Substitutions in a minibinder against a SET domain-containing protein

The target is a SET domain-containing protein from Astyanax mexicanus.

Target sequence: MYMSEGRDRADELEMRYINNVKGRGVFAKSHFEKGRFILEYKGKLVKGKSPDLCTANVDYMYSFRYQGMTYCIDASVEDGSLGRLCNDSEKPNTKVKTVVIQNNPHLCLFAIKDIEVGDEITYDYGGEGLPWRQKHL

Starting binder sequence: QNEKEFSKIFFRKILKELKYLASKPGMNFKQVRRIFRLIYQIIKNSEDDEFAIQYIEKIIKELKKYVKKNQ

Modelled complex:
């Protein structure tokens, strides 16, 4: 099972450098049906709020709640995984869901519509009135 | 509840700071997007407003240091 092996499928997904403004992104190399698992936001699971503000890569931390507790996925270490590279969209093609694997919460992206070859994998980062969503790119 | 009103004022302040930082040379729009995502999640998930505010202010302080070093 892809989630339990900890590696993204190179036959289904690829990283591309988009441009100097967007940086890297994740793109479909195959068709994904609505509802299908795409990839995991892999990193170190930390119980509680983000514990270390001293790292330069605080922007790869993902805070979430699970069963009344606050957790963080710390994806600050470049580990070759693709989940940490997925970009924001107002009209995303995936949604982040919590999946329990071996009693631990994992953040997984699932298709919310059919995804075609060449489509960028995106989800909604949240918030309103975001300056970067005003089509500057 | 007063918490909702306080959160709105603080959130507007943070958006102003991030808009300013996003306009600076050396800032990566993707970094700013991800930092806002984290800030939004901290606010949304917080049960302790004082801690959340202090944590977010520390994040902004570190970003300002980074911008300064890259000018």
């Amino acid at each position: 099972m892809y989630m339990s092996e900890g590696r993204d499928r190179a036959d289904e997904l690829e990283m591309r450098y988009i441009n100097n403004v967007k940086g890297r992104g994740v793109f479909a190399k195959s068709h994904f049906e609505k509802g299908r698992f795409i990839l995991e936001y892999k990193g170190k699971l930390v119980k509680g709020k983000s514990p270390d503000l001293c790292t330069a890569n605080v922007d790869y931390m993902y805070s979430f709640r699970y069963q009344g507790m606050t957790y963080c996925i710390d994806a600050s270490v470049e580990d070759g995984s693709l989940g940490r590279l997925c970009n924001d969209s107002e009209k995303p093609n995936t949604k982040v869901k919590t999946v329990v694997i071996q009693n631990n919460p994992h953040l997984c992206l699932f298709a919310i519509k059919d995804i075609e070859v060449g489509d960028e994998i995106t989800y909604d980062y949240g918030g309103e009135g975001l300056p970067w969503r005003q089509k500057h790119l | 509840q007063n918490e909702k009103e306080f959160s709105k004022i603080f959130f507007r302040k943070i958006l102003k700071e991030l808009k300013y930082l996003a306009s600076k040379p050396g800032m990566n729009f993707k970094q700013v997007r991800r930092i806002f995502r984290l800030i939004y999640q901290i606010i949304k998930n917080s049960e302790d407003d004082e801690f959340a505010i202090q944590y977010i202010e520390k994040i902004i302080k570190e970003l300002k240091k980074y911008v300064k070093k890259n000018q």

All structures and binding effects described here are computed, not measured.

Trial 1. Arg33Tyr + Glu47Val scores far below the starting design. Originally, Arg33 in the binder's second helix lies against target Tyr125 and Trp132, and Glu47 in the following loop forms a salt bridge with target Arg65. Valine cannot keep that charge pair, but the variant has no reliable placement on the target, and neither substitution can be blamed alone.

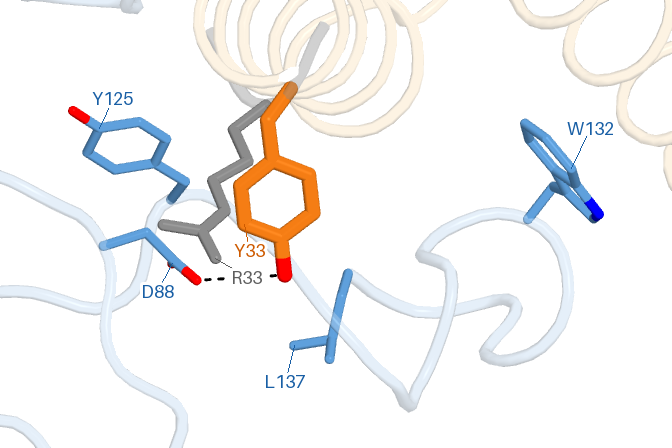
Arg33Tyr with target Tyr125 and Trp132, showing the old side chain in gray, the new one in orange and target residues in blue. These views use one predicted model apiece and draw its polar contacts as dashes; the text counts only contacts that most of the models share.

Trial 2. Arg33Ala + Glu62Asn scores above the starting design and is carried forward. Alanine still touches target Tyr125 and Trp132, suggesting that a long side chain is unnecessary here. In the third helix, Glu62 only grazes target Leu53, whereas Asn62 hydrogen-bonds to the backbone of target Cys54. Binder Phe29 also gains contact with target Pro131 and Leu137. Either substitution could account for the gain.

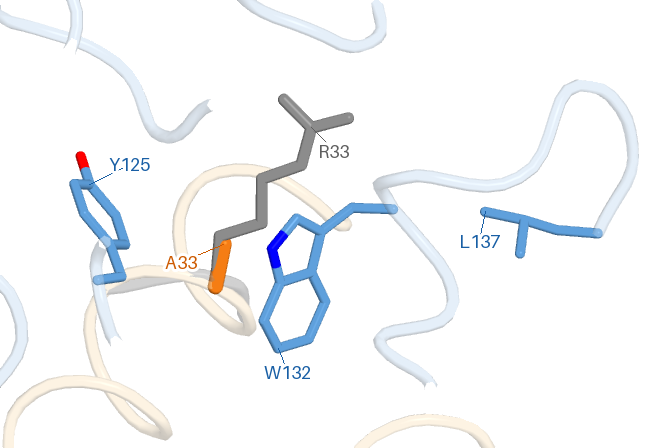
Arg33Ala with target Tyr125, Trp132 and Leu137.

Trial 3. Lys30Pro + Ala33His scores far below the best design so far. No dependable binding arrangement emerges. Lys30, in the second helix, hydrogen-bonds to target Asn87 and the backbone of target Lys22 and Arg24. Proline has no hydrogen-bond donor, and histidine may crowd the aromatic surface that alanine fits against.

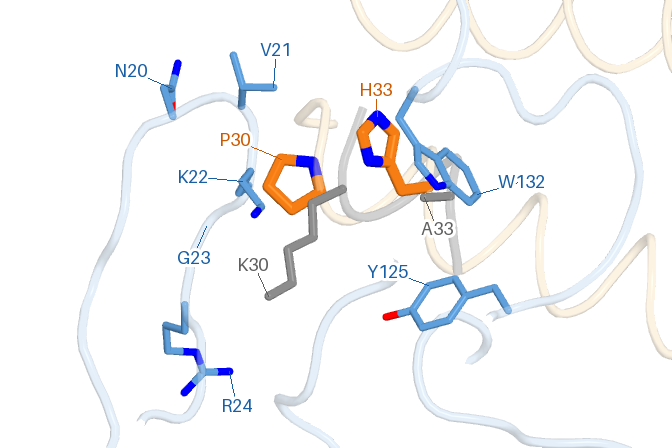
Lys30Pro + Ala33His with target Lys22, Arg24, Tyr125 and Trp132.

Trial 4. Phe36Ala + Leu38Phe scores above the best design so far and replaces it. Both positions are in the second helix. Phe38 keeps leucine's contacts with target Val58 and Met61 and extends to Tyr62, Ser63 and Cys72, plausibly filling this partly hydrophobic patch better. Ala36 gives up target Gly127 and Leu130 but retains Trp132, while binder Phe11 now meets target Leu130. The two contributions cannot be separated.

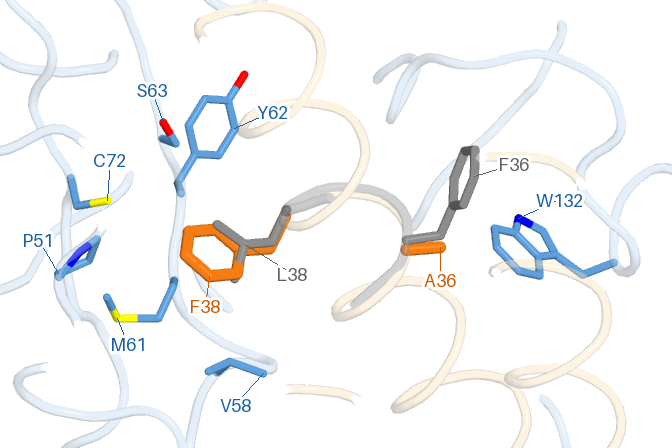
Phe36Ala + Leu38Phe with target Val58, Met61, Tyr62, Cys72 and Trp132.

Trial 5. Phe11Tyr + Lys30Ser scores about level with the best design so far and is not kept. In the first helix, the ring at position 11 moves from target Leu130 to Gly127. Ser30 loses lysine's hydrogen bonds to target Arg24, Leu85 and Asn87 but bonds to the backbone of target Val21 and Lys22, which may compensate.

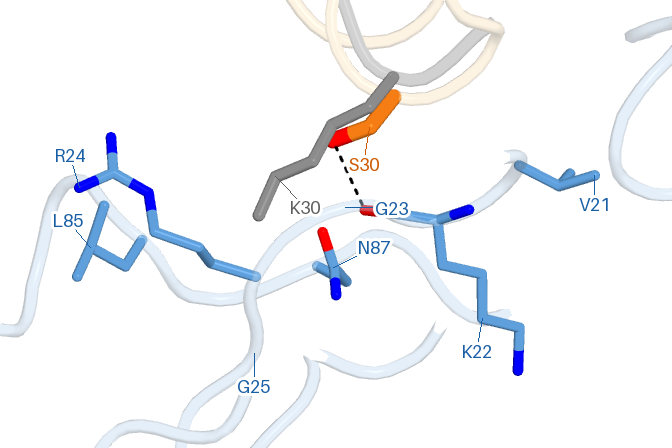
Lys30Ser with target Val21, Lys22, Arg24, Leu85 and Asn87.

Trial 6. With Gln31Met + Gln41Trp, the binder scores far below the best design so far. Its position on the target becomes uncertain. Of these second-helix residues, Gln31 hardly reaches target Asp59, while Gln41 rests on target Tyr62 and Ser63 and hydrogen-bonds to the latter's backbone. Replacing that amide with a bulky ring seems the likelier cause.

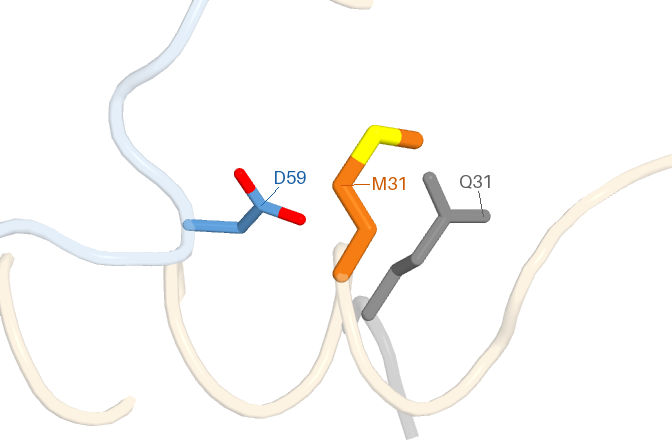
Gln31Met with target Asp59, the variant overlaid on the earlier design's pose.

Trial 7. Glu47Asp + Tyr55Lys scores below the best design so far. The shorter Asp47 keeps the salt bridge to target Arg65 but loses the one to Lys49. In the third helix, Tyr55 lies on target Ser50 and hydrogen-bonds to the backbone of target Pro51, whereas Lys55 merely brushes target Leu53. Losing the ring against this target loop may outweigh the contacts that binder Lys58 and Asn62 gain with target Cys54.

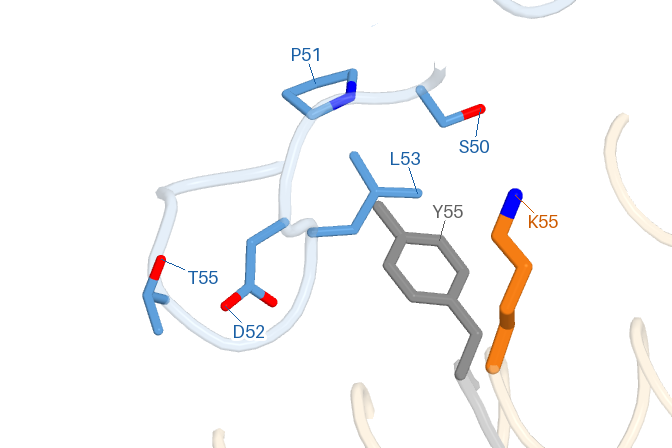
Tyr55Lys with target Ser50, Pro51 and Leu53.

Trial 8. Arg37Pro + Glu47Ala scores far below the best design so far. The complex cannot be modelled with confidence. From the middle of the second helix, Arg37 hydrogen-bonds to target Tyr41 and Tyr123 and the backbone of target Asp59 and Met61. Proline cannot supply this network and probably distorts the helix, while Ala47 lacks the charge that pairs with target Lys49 and Arg65.

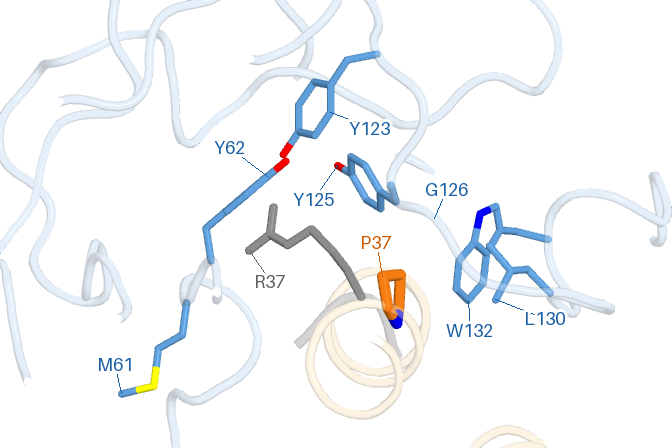
Arg37Pro with target Met61, Tyr62, Tyr123 and Tyr125.

Trial 9. The pair Arg34Lys + Ile42Val, both in the second helix, scores far below the best design so far. Lys34 stays against target Asp59, Tyr60 and Tyr125, but trades arginine's salt bridge and hydrogen bond with Asp59 for a bond to the backbone of target Arg84. Binder position 42 scarcely meets target Ser63 either way. The binder also shifts, and its Arg37 no longer packs against target Tyr41, so the cost may extend beyond the substituted sites.

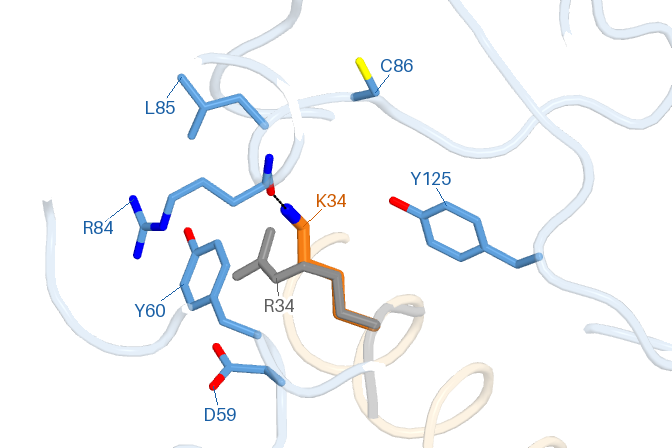
Arg34Lys with target Asp59, Tyr60, Arg84 and Tyr125.

Trial 10. Arg34Phe + Gln41Glu scores far below the best design so far. The variant has no well-defined binding mode. Phenylalanine cannot reproduce arginine's polar bonds to target Asp59. Glutamate lacks the donor that Gln41 can offer the backbone of target Ser63, and may introduce a poorly accommodated charge.

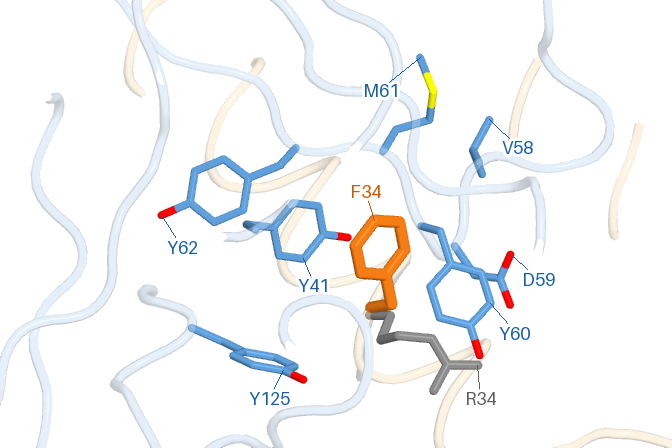
Arg34Phe with target Asp59, Tyr60 and Tyr125, the variant overlaid on the earlier design's pose.

Trial 11. Lys19Met + Arg34Lys scores far below the best design so far. In the first helix, Met19 retains contact with target Pro131 but loses Leu137. Lys34 again keeps arginine's packing without its polar bonds to target Asp59, and binder Lys30 loses its hydrogen bond to target Asn87. The repeated drop casts suspicion on Lys34, although neither trial isolates it.

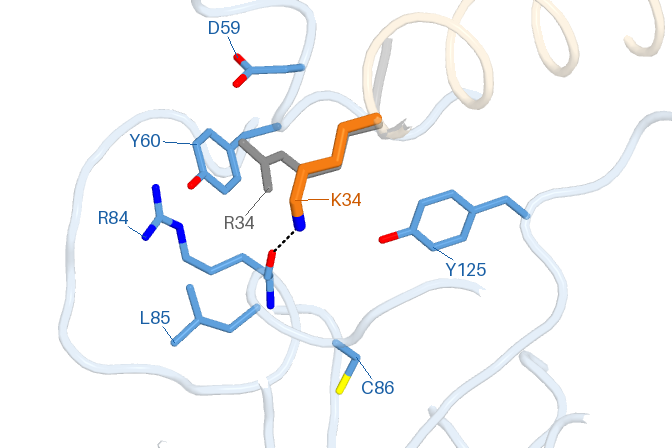
Arg34Lys with target Asp59, Tyr60 and Tyr125.

Trial 12. Combining Ala33Leu + Arg34Tyr gives a design that scores far below the best design so far. It cannot be placed reliably. Leucine may be too bulky where alanine meets target Tyr125 and Trp132, particularly beside a new ring, and tyrosine forfeits the salt bridge to target Asp59.

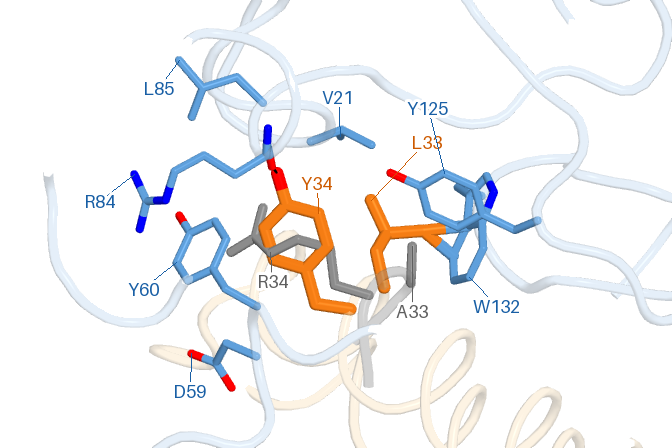
Ala33Leu + Arg34Tyr with target Asp59, Tyr60, Tyr125 and Trp132.

Trial 13. Arg34Gln + Tyr66Lys scores above the best design so far, and both substitutions are kept. Gln34 lies against target Asp59 and Tyr60 without arginine's polar bonds or its contact with target Tyr125, so the salt bridge appears dispensable. Position 66, in the third helix, makes no lasting target contact before or after. Elsewhere, binder Asn45 and Tyr55 gain hydrogen bonds to target Thr70 and Cys54, respectively. These may help, since contacts at the substituted sites do not explain the gain.

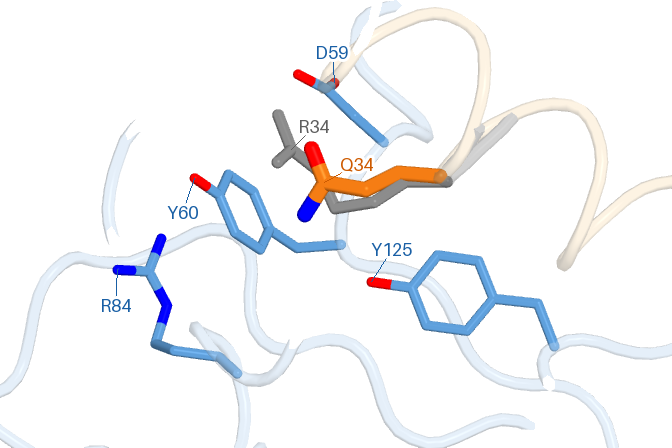
Arg34Gln with target Asp59, Tyr60, Arg84 and Tyr125.

Trial 14. Gln34Lys + Ile35Leu scores below the best design so far. Lys34 adds hydrogen bonds to target Tyr125 and the backbone of target Arg84 and Cys86, while Leu35 touches target Val58 and Asp59 as isoleucine does. However, binder Leu15 loses target Trp132, and binder Ala33 loses target Tyr125. Lysine at position 34 may unsettle the surrounding interface, consistent with trials 9 and 11.

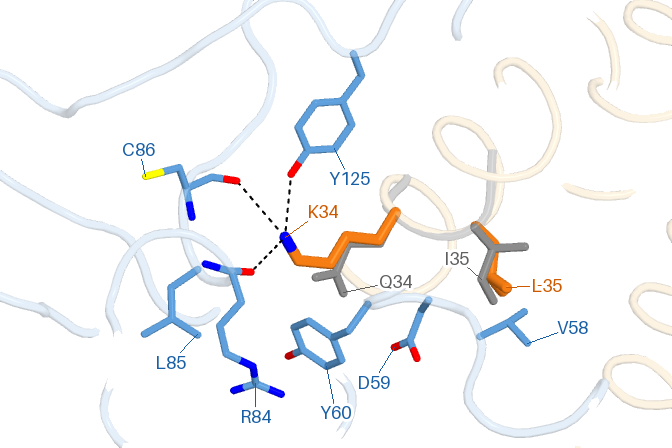
Gln34Lys + Ile35Leu with target Val58, Asp59, Arg84, Cys86 and Tyr125.

Trial 15. With Phe38Trp + Glu47Met, the binder scores far below the best design so far. Trp38 keeps only target Val58, losing Met61, Tyr62, Ser63 and Cys72, which suggests that the larger ring does not fit. Met47 loses the salt bridge to target Arg65 and finds no consistent partner. Both losses may matter.

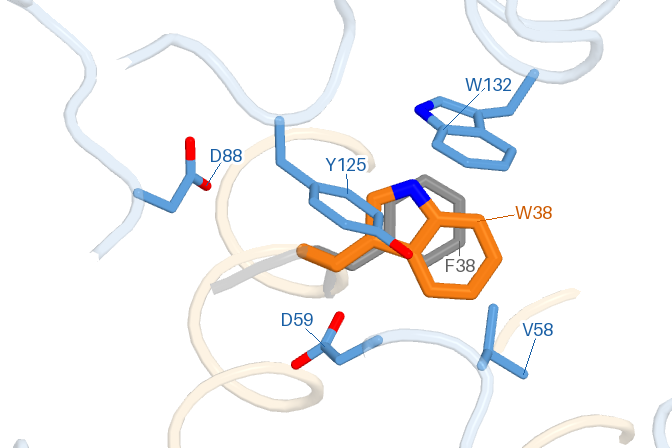
Phe38Trp with target Val58, Asp59, Tyr125 and Trp132, the old binder overlaid on the new pose.

Trial 16. Val32Ile + Glu47Asp scores about the same as the best design so far, which stands. In the second helix, either residue at position 32 only skims target Trp132. Asp47 replaces the salt bridge to target Arg65 with marginal contact to target Lys49 and Arg65, apparently at little cost.

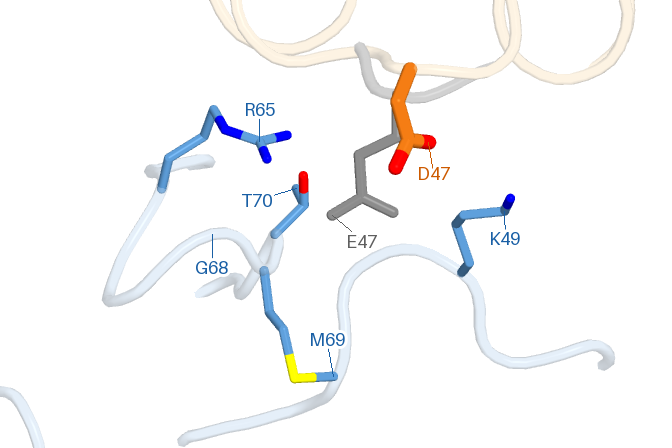
Glu47Asp with target Lys49 and Arg65.

Trial 17. Gln34Phe + Asp48Glu scores below the best design so far. Phe34 keeps contact with target Asp59 and Tyr60 and adds Tyr125. In the binder's loop, Asp48 forms a salt bridge with target Lys49 that Glu48 fails to maintain despite its identical charge. That loss, or the lost contact between binder Leu15 and target Trp132, may outweigh the added packing.

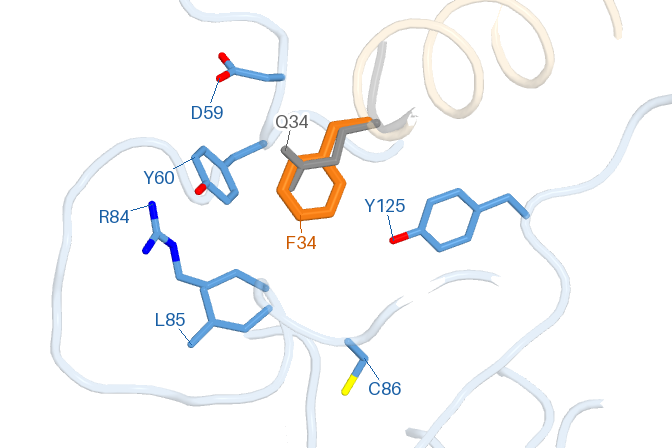
Gln34Phe with target Asp59, Tyr60 and Tyr125.

Trial 18. Ser46Phe + Glu47Asp scores roughly on a par with the best design so far and is not adopted. Loop residue Ser46 has no persistent target contact, whereas Phe46 reaches target Gly48, Leu53 and Thr70. Asp47 retains the salt bridge to target Arg65 but not the packing. The added contacts bring no clear net benefit.

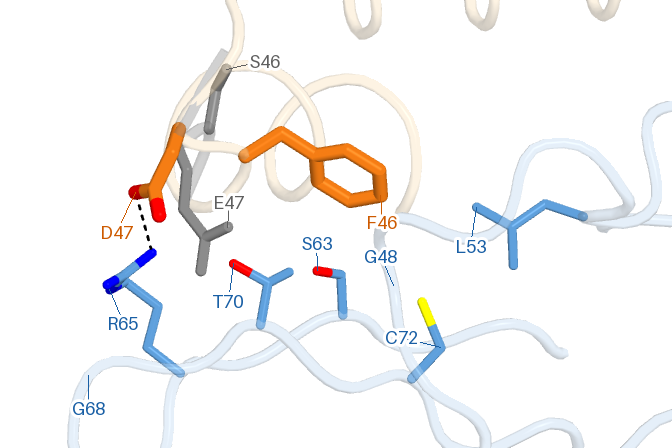
Ser46Phe + Glu47Asp with target Gly48, Leu53, Arg65 and Thr70.

The best design overall comes from trial 13. It carries Arg33Ala + Arg34Gln + Phe36Ala + Leu38Phe + Glu62Asn + Tyr66Lys, scores far above the starting design and has a confidently predicted interface.

Final binder sequence: QNEKEFSKIFFRKILKELKYLASKPGMNFKQVAQIARFIYQIIKNSEDDEFAIQYIEKIIKNLKKKVKKNQ

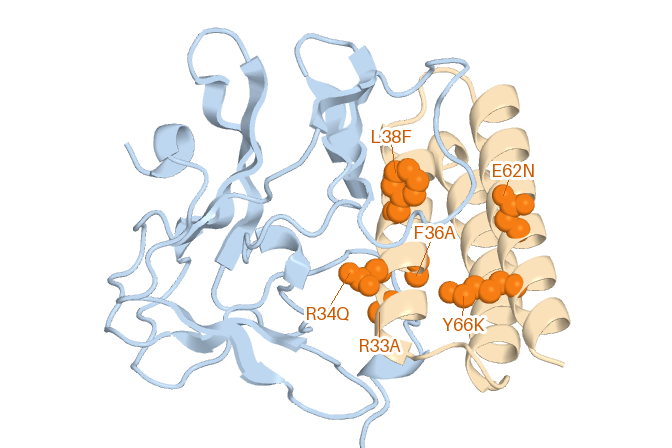
The whole final complex, with the target in pale blue, the binder in pale orange and side chains that differ from the start as orange spheres.

The predictions favor an interface centered on the binder's second helix, though every substitution is paired and individual preferences are inferred. Its polar core is Arg37, bonded to target Tyr41, Tyr123 and nearby backbone, with the amides Gln41 and Asn45 bonded to target Ser63. Around these, the predictions favor phenylalanine at 38 against target Val58, Met61 and Cys72, small residues at 33 and 36 beside target Trp132, and neutral glutamine at 34. Position 30 accepts lysine or serine, both able to donate hydrogen bonds. On the flanks, binder Phe11 and Leu15 cover target Leu130, an acid at 47 and aspartate at 48 face target Arg65 and Lys49, and binder Tyr55 and Asn62 hold the target loop around Cys54 and Thr55.

Designs predicted to bind better avoid proline at binder positions 30 and 37, lysine or aromatic rings at 34, tryptophan at 38, and tryptophan or glutamate at 41. They also avoid tyrosine, histidine or leucine at 33, nonpolar residues at 47 and lysine at 55.